# Side-chain choices in a minibinder for YbeY

How can a small protein grip a surface that mixes greasy patches with charged groups? Burying hydrocarbon is favorable, but stripping water from a charge is costly unless the binder supplies a partner. The bacterial endoribonuclease YbeY poses this problem at a site built from helix, strands and acid-rich loops. All structures and outcomes here are computed, and none has been tested in the laboratory.

Target sequence: MTDGVEIQVENRSSLEVQPETVISLAEKVLGQLGVDRGELGVTFVDDREMRKLNREKMGKDRPTDVLAFPIDTGAGRTGDGEVPLLLGDIVISPEVAEAQAESEGTTFKEEMCLLLIHGILHIAGSDHEKDSGEMDQLQNRLFNQLCF

Starting 94-residue binder: MTALARLLHFIFVRYVRRFLRRGPSSEAIKRYLRKLFRALRRNGFAIDDDVDVEMRGDYVYLRAEGQRAAFVRVGDDYESIYLSLKKPGEDDDQ

Backbone model:
Amino acid sequence: MTDGVEIQVENRSSLEVQPETVISLAEKVLGQLGVDRGELGVTFVDDREMRKLNREKMGKDRPTDVLAFPIDTGAGRTGDGEVPLLLGDIVISPEVAEAQAESEGTTFKEEMCLLLIHGILHIAGSDHEKDSGEMDQLQNRLFNQLCF
Amino acid sequence: MTALARLLHFIFVRYVRRFLRRGPSSEAIKRYLRKLFRALRRNGFAIDDDVDVEMRGDYVYLRAEGQRAAFVRVGDDYESIYLSLKKPGEDDDQ
């Protein structure tokens, strides 16, 4: 029996990523969204892999910073006792965070935080999907609350 | 195989190994796989919900139309033996 949320972190990129930092932040973001149980996967990949993924999934030919793969949505948000709730997976390019930190004069941790929030909102926000303005406002609010 | 297919195979194996460690019934495994298959269908895989599960000693065999996977128990964990998940228009992977 699983209490609360479970965060699974896999790093398939060449950059080091502290899994405990990712887990702690993801738990905080999910908590702010009212998500109190389920499993979230976070997988880090290199820019090269992300470009291929983005092209194959979205038809774009440049790196994107995060992709989301929801699993349980809407009515499926309740587990059935024996089968756990699966929120889904996000895929992040930490090289994007590194490049953004350099460009903006921020830290790698701050940029990673933004990517995590963005990805989690796509996973958990599928039941809250509104226009893009409302999503952006929520993302900014979460960043200000959790990443400073 | 495409980058998307490779990634989703990796993620699928991770989910199945984690669930199998819980010692689920074959019916629970079928329900669990249907969740994963819905997600795969959203990403272009041609998979139906008609899943067959066979548990034999330390082995678990998973089969759906054109899709196969097998896992073996090693100690308290599972190892993937075989995995073939395909998208529409792809030839069978062996």

The binder meets the target mainly through its first two helices. Each trial edits the parent sequence, meaning the best design so far. Edits come in pairs, so their separate effects are usually uncertain.

## Trial 1: R18V/R42W

What happens when an arginine in each binder helix turns hydrophobic?

Prediction: The design comes out behind. Binder Arg18 forms salt bridges with target Glu6 and Glu39 and hydrogen-bonds to Gln8; valine only rests against Gln8. Binder Trp42 loses arginine's hydrogen bonds to the backbone of target Pro70 and Ile71. Either loss could contribute.

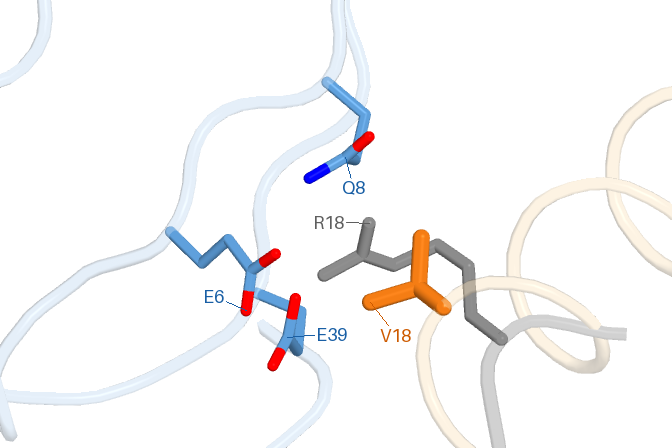
R18V beside target Glu6, Gln8 and Glu39, with the old side chain gray, the new one orange and target residues blue. These views use one predicted model apiece and draw its polar contacts as dashes; a bond that most other predictions lack is treated as absent in the text.

## Trial 2: L4R/S25F

How does the binder fare with arginine early in helix 1 and phenylalanine in the following loop?

Prediction: Computed binding drops sharply, and no reliable bound arrangement emerges. In the parent sequence, Leu4 nestles against target Leu53, Glu56 and Phe69, while Ser25 hydrogen-bonds to target Glu82. A charge may suit that largely greasy patch poorly, and phenylalanine has no hydroxyl to offer.

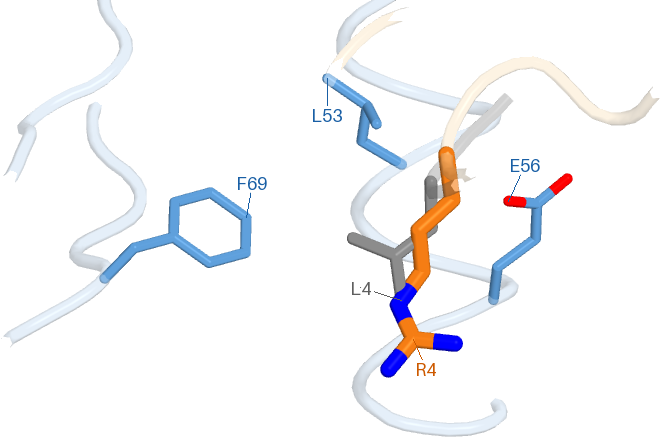
L4R with target Leu53, Glu56 and Phe69.

## Trial 3: R18I/R22L

What if two arginines late in helix 1 become branched hydrocarbons?

Prediction: The modelled interface deteriorates. Binder Ile18 still touches target Gln8 but cannot pair with Glu6 or Glu39, a possible source of the cost. Binder position 22 trades contact with target Pro84 for Met1.

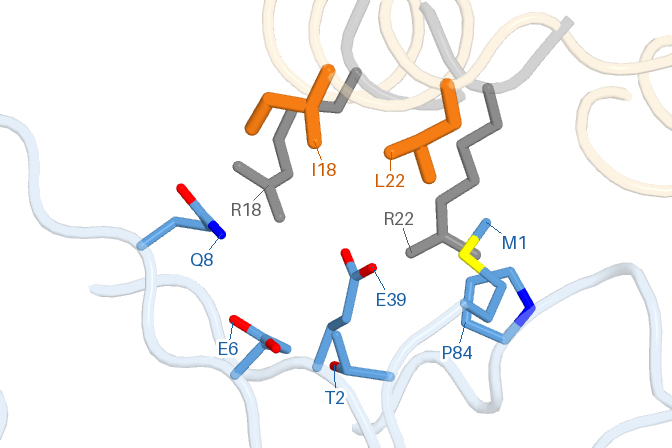
R18I/R22L with target Met1, Glu6, Gln8, Glu39 and Pro84.

## Trial 4: L4K/N43Y

What do lysine in helix 1 and tyrosine in helix 2 bring?

Prediction: This pair is predicted to bind worse. Binder Lys4 retains the backbone hydrogen bond to target Glu56 but none of leucine's packing. Binder Tyr43 lies against target Phe69, as asparagine does, yet loses the hydrogen bond to Lys57.

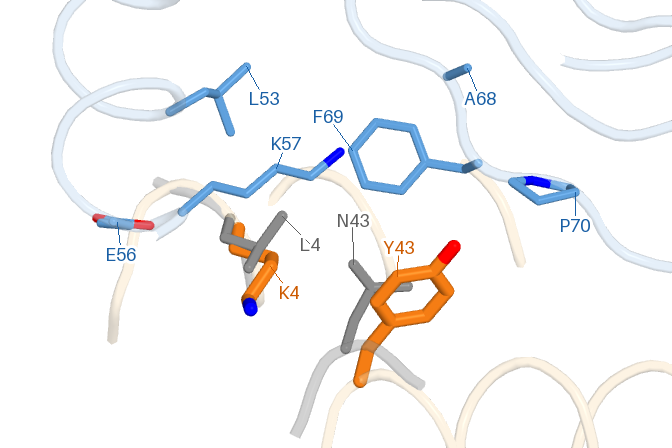
L4K/N43Y with target Leu53, Glu56, Lys57 and Phe69.

## Trial 5: L7I/Q67F

What follows from swapping a helix 1 leucine for its isomer and placing phenylalanine in strand 3?

Prediction: The design comes out ahead and becomes the parent sequence. Binder Ile7 keeps target Leu53 but loses leucine's contacts with Phe69 and Val91. Binder Phe10 gains target Thr43, and binder Arg14 gains Gln8. Position 67 has no lasting target contact in either form. Helix 1 may settle differently, but the contacts do not clearly explain the gain.

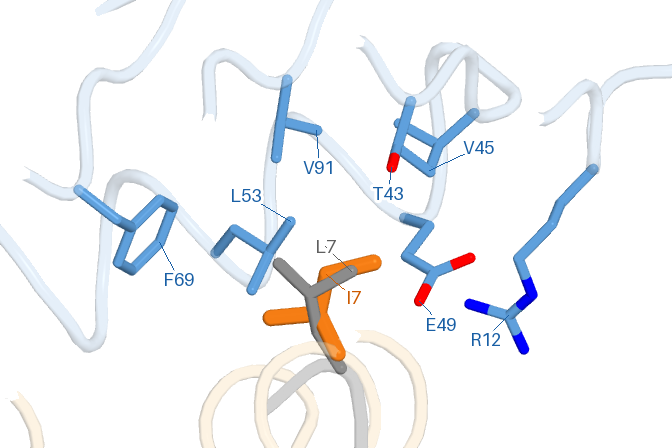
L7I with target residues including Leu53, Phe69 and Val91.

## Trial 6: T2V/L4F

How do valine and an aromatic ring fare at the binder's N-terminal end?

Prediction: Computed binding falls steeply. Binder Phe4 still meets target Leu53 and Phe69 but stops packing against Glu56. Binder Val2 adds a backbone hydrogen bond to Glu56, which threonine only grazes. The flat ring may fit less well than leucine, though the contacts hardly account for so large a fall.

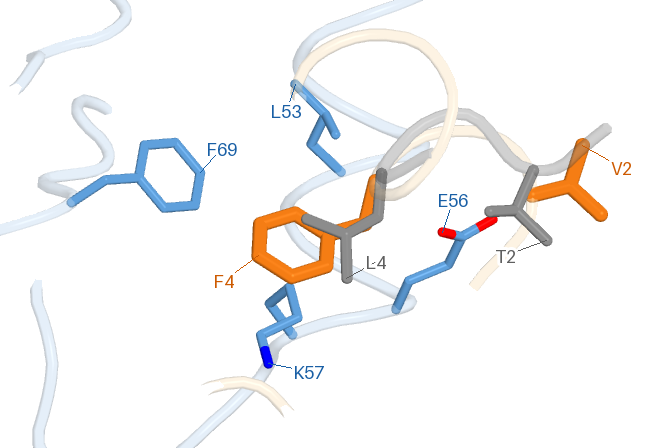
T2V/L4F with target Leu53, Glu56, Lys57 and Phe69.

## Trial 7: R14I/Y32T

What happens with a smaller, β-branched residue in each helix?

Prediction: The modelled interface deteriorates greatly. Binder Ile14 touches target Glu10, giving up arginine's salt bridge to Asp89 and contact with Gln8. Binder Thr32 scarcely reaches target Val83, Pro84 and Leu86, which tyrosine covers. Lost charge pairing and a thinner hydrophobic contact are both plausible causes.

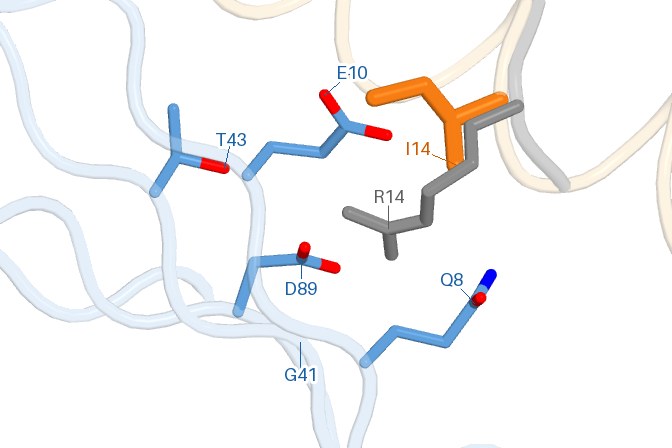
R14I with target residues including Gln8, Glu10 and Asp89.

## Trial 8: L4A/F10L

What comes of shrinking two hydrophobic residues in helix 1?

Prediction: The design lands far behind. Binder Ala4 holds only the backbone hydrogen bond to target Glu56, apparently too short to reach Leu53 and Phe69. Binder Leu10 keeps target Arg12 but loses phenylalanine's contacts with Glu10 and Thr43. Less surface is probably buried at both positions.

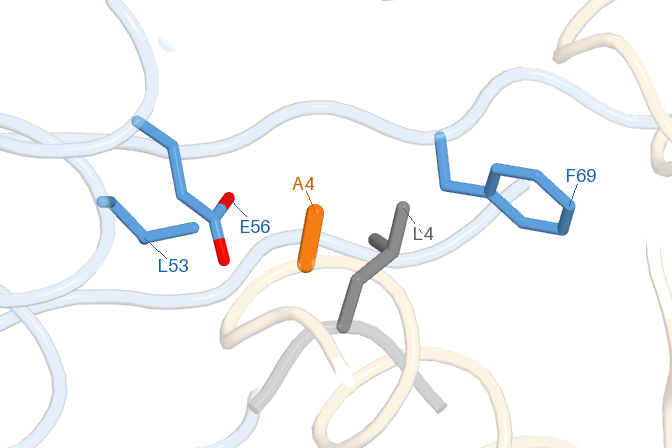
L4A with target Leu53, Glu56 and Phe69.

## Trial 9: L4Y/N43L

How does tyrosine in helix 1 combine with leucine in helix 2?

Prediction: The pair is expected to bind much worse. Binder Tyr4 preserves leucine's contacts and adds target Lys57, so touching more residues is no guarantee of success. Binder Leu43 cannot make asparagine's hydrogen bond to Lys57 and only brushes target Phe69. That loss, or an awkward ring fit, may be responsible.

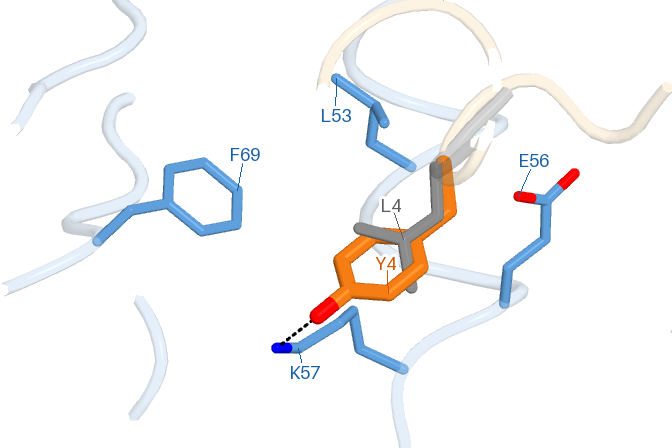
L4Y with target Leu53, Glu56, Lys57 and Phe69.

## Trial 10: T2N/R22L

What do asparagine near the N-terminus and leucine late in helix 1 change?

Prediction: Computed binding holds about level, and the parent sequence stays. Binder Asn2 sits more fully against target Glu56, while binder Leu22 loses arginine's contact with target Pro84. That contact seems dispensable, which points toward R18I as the costlier edit in trial 3, albeit on an earlier parent sequence.

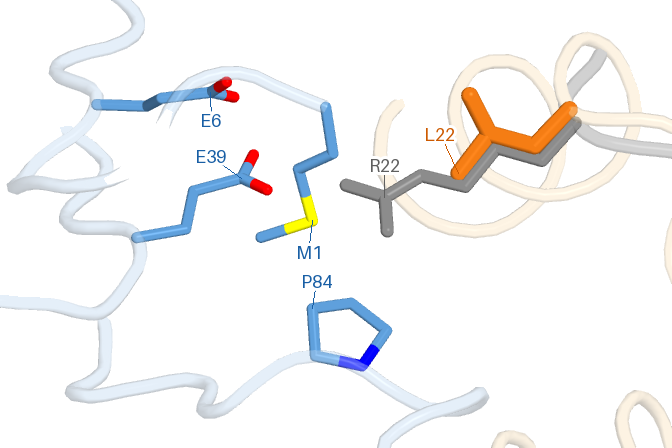
R22L with target Met1, Glu6, Glu39 and Pro84.

## Trial 11: T2N/N43F

What if the same asparagine accompanies phenylalanine in helix 2?

Prediction: The modelled interface gets worse. Binder Asn2 again meets target Glu56. Binder Phe43 keeps target Phe69 but forfeits the hydrogen bond to Lys57, and binder Leu4 slips off target Leu53. Since T2N is tolerated in trial 10, N43F is the likelier cause.

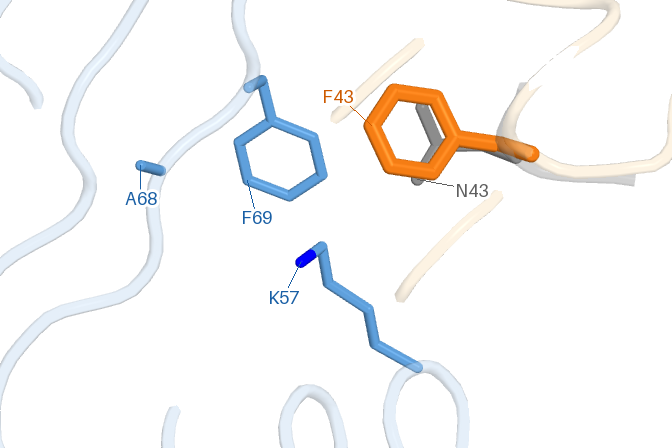
N43F with target Lys57, Ala68 and Phe69.

## Trial 12: T2N/R6K

How does T2N fare alongside an arginine-to-lysine swap in helix 1?

Prediction: The design roughly ties and is not carried forward. Binder Asn2 contacts target Glu56 as before. Binder Arg6 pairs with target Glu49 but also lies near positive Lys52, whereas Lys6 makes no persistent contact. Losing an attraction and a repulsion together may cancel out.

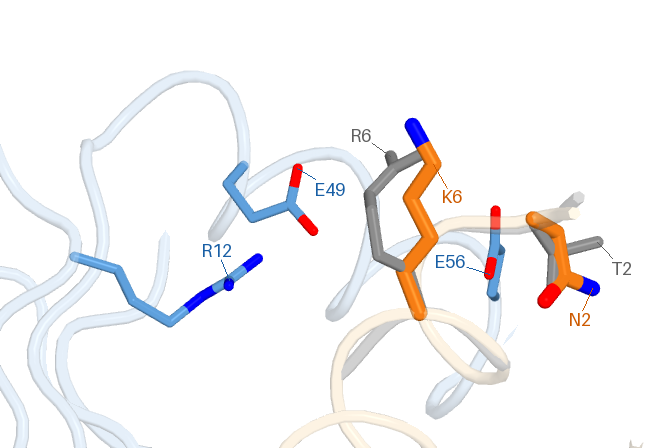
T2N/R6K with target Arg12, Glu49 and Glu56.

## Trial 13: L4G/K35E

What follows from glycine in helix 1 and a charge reversal in helix 2?

Prediction: The design falls far behind, with no trustworthy placement on the target. Glycine removes the binder's Leu4 side chain and may loosen the helix. In the parent sequence, Lys35 pairs with target Asp72, hydrogen-bonds to the Pro84 backbone and lies along Val83 and Leu86. Glutamate there would probably repel Asp72.

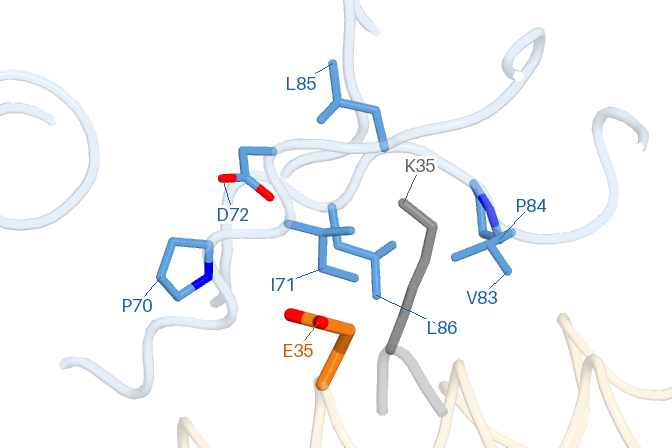
K35E with target residues including Asp72, Val83, Pro84 and Leu86.

## Trial 14: R14A/R22Y

What happens when two helix 1 arginines become alanine and tyrosine?

Prediction: Computed binding goes down. Binder Ala14 loses target Gln8 and the Asp89 salt bridge. Binder Tyr22 leaves target Pro84 and skims Met1 and Glu6. With position 22 tolerating change in trial 10, the loss of Arg14 is the stronger suspect.

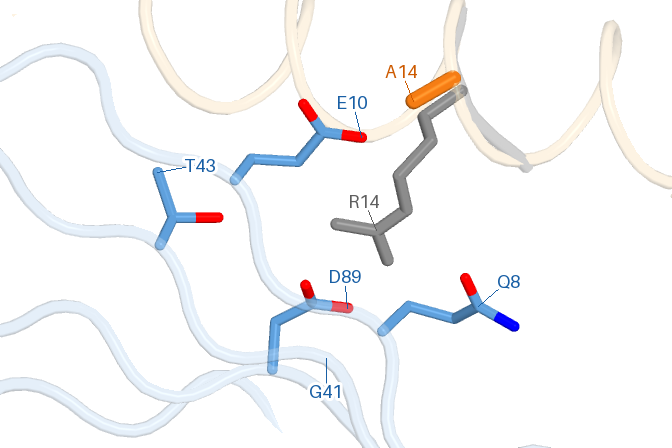
R14A with target residues including Gln8 and Asp89.

## Trial 15: I11L/K35I

How do leucine in helix 1 and isoleucine in helix 2 fare together?

Prediction: The modelled interface is about as good, so the parent sequence stays. Binder Leu11 lies against target Asp89 just as isoleucine does. Binder Ile35 gives up all of lysine's contacts, including the salt bridge to target Asp72, and meets Arg77 instead. That bridge appears replaceable, perhaps because exposed ion pairs compete with water.

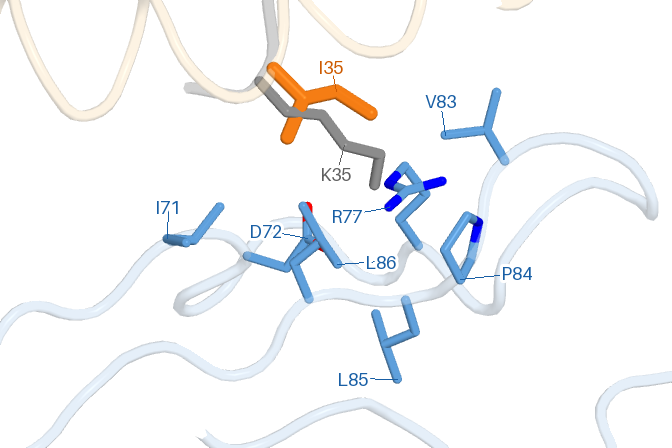
K35I with target residues including Asp72, Arg77 and Val83.

## Trial 16: R18L/R42W

What if leucine replaces the arginine at 18, with tryptophan at 42?

Prediction: The design finishes about even and is not adopted. Binder Leu18 keeps only its packing against target Gln8, and binder Trp42 loses the bonds to the target backbone, much as in trial 1. Here, however, binder Arg38 gains a salt bridge to target Asp72. This may compensate, or leucine may suit the helix better than β-branched valine and isoleucine. The parent sequence also differs, so the cause remains open.

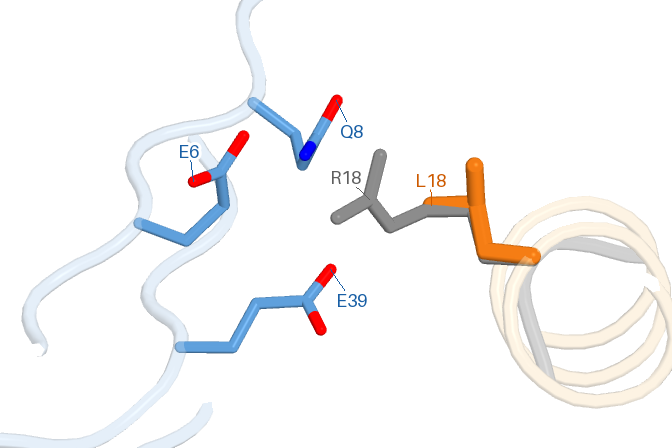
R18L with target Glu6, Gln8 and Glu39.

## Trial 17: Y32L/P88V

What do leucine in helix 2 and valine in a loop near the C-terminus do?

Prediction: The pair is predicted to bind better and becomes the parent sequence. Binder Leu32 keeps target Val83 but drops tyrosine's contacts with Pro84 and Leu86, while binder Ile7 gains target Val91. Position 88 has no stable target contact before or after. Leucine may reach Val83 where threonine falls short, but the contacts cannot say which edit helps.

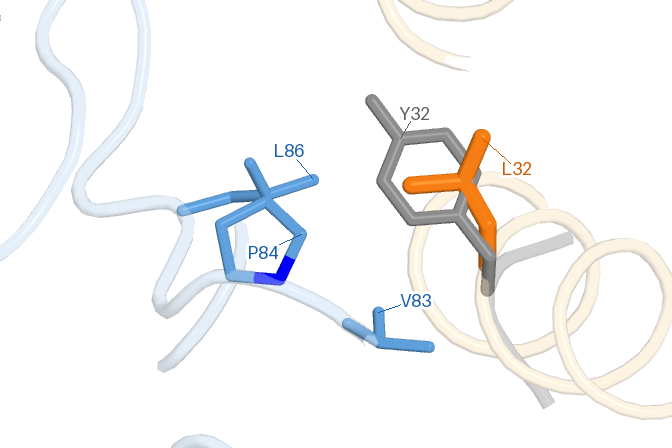
Y32L with target Val83, Pro84 and Leu86.

## Trial 18: I7A/K35Y

What results from alanine in helix 1 and tyrosine in helix 2?

Prediction: Computed binding goes down substantially. Binder Ala7 keeps target Leu53 but loses Val91. Of lysine's partners, binder Tyr35 retains only target Val83. Because trial 15 tolerates losing the Asp72 bridge, a gap at position 7 or a poorly fitting ring at 35 is the likelier explanation.

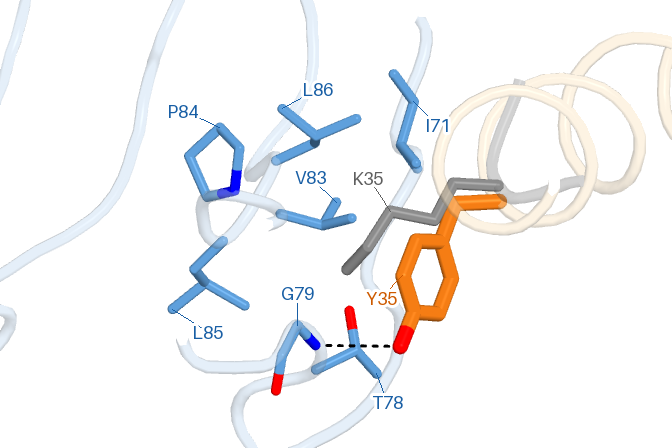
K35Y with target residues including Val83, Pro84 and Leu86.

## The resulting design

The best design comes from trial 17 and carries L7I/Y32L/Q67F/P88V. It is predicted to bind far better than the start, with a confidently modelled interface.

Final sequence: MTALARILHFIFVRYVRRFLRRGPSSEAIKRLLRKLFRALRRNGFAIDDDVDVEMRGDYVYLRAEGFRAAFVRVGDDYESIYLSLKKVGEDDDQ

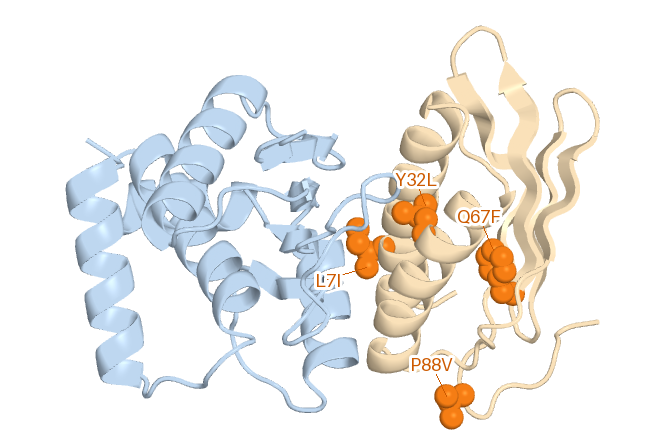
The final complex, with the target pale blue, the binder pale orange and side chains that differ from the start as orange spheres.

## What YbeY wants from a binder

The predictions favor medium-sized aliphatic side chains on the target's hydrophobic patches: binder Leu4 against Leu53 and Phe69, Ile7 against Leu53 and Val91, and Leu32 against Val83. Every design replacing Leu4 falls behind, whether with a charged, aromatic or tiny residue, although each carries a second edit.

They also favor particular polar partners: binder Arg14 for target Asp89, and Asn43 for target Lys57. Binder Arg18, Lys35 and Arg42 complement the target's acids and exposed backbone, but each can be replaced in some combination without apparent cost. Binder positions 2, 6 and 22 look permissive. Binder Tyr15, Phe19 and Arg31 line the interface but are never varied.

The predictions argue against shrinking binder positions 4, 7 and 10, putting hydrophobic or aromatic residues at 43, removing the charge at 14, and placing an acid at 35, opposite the target's acidic loop.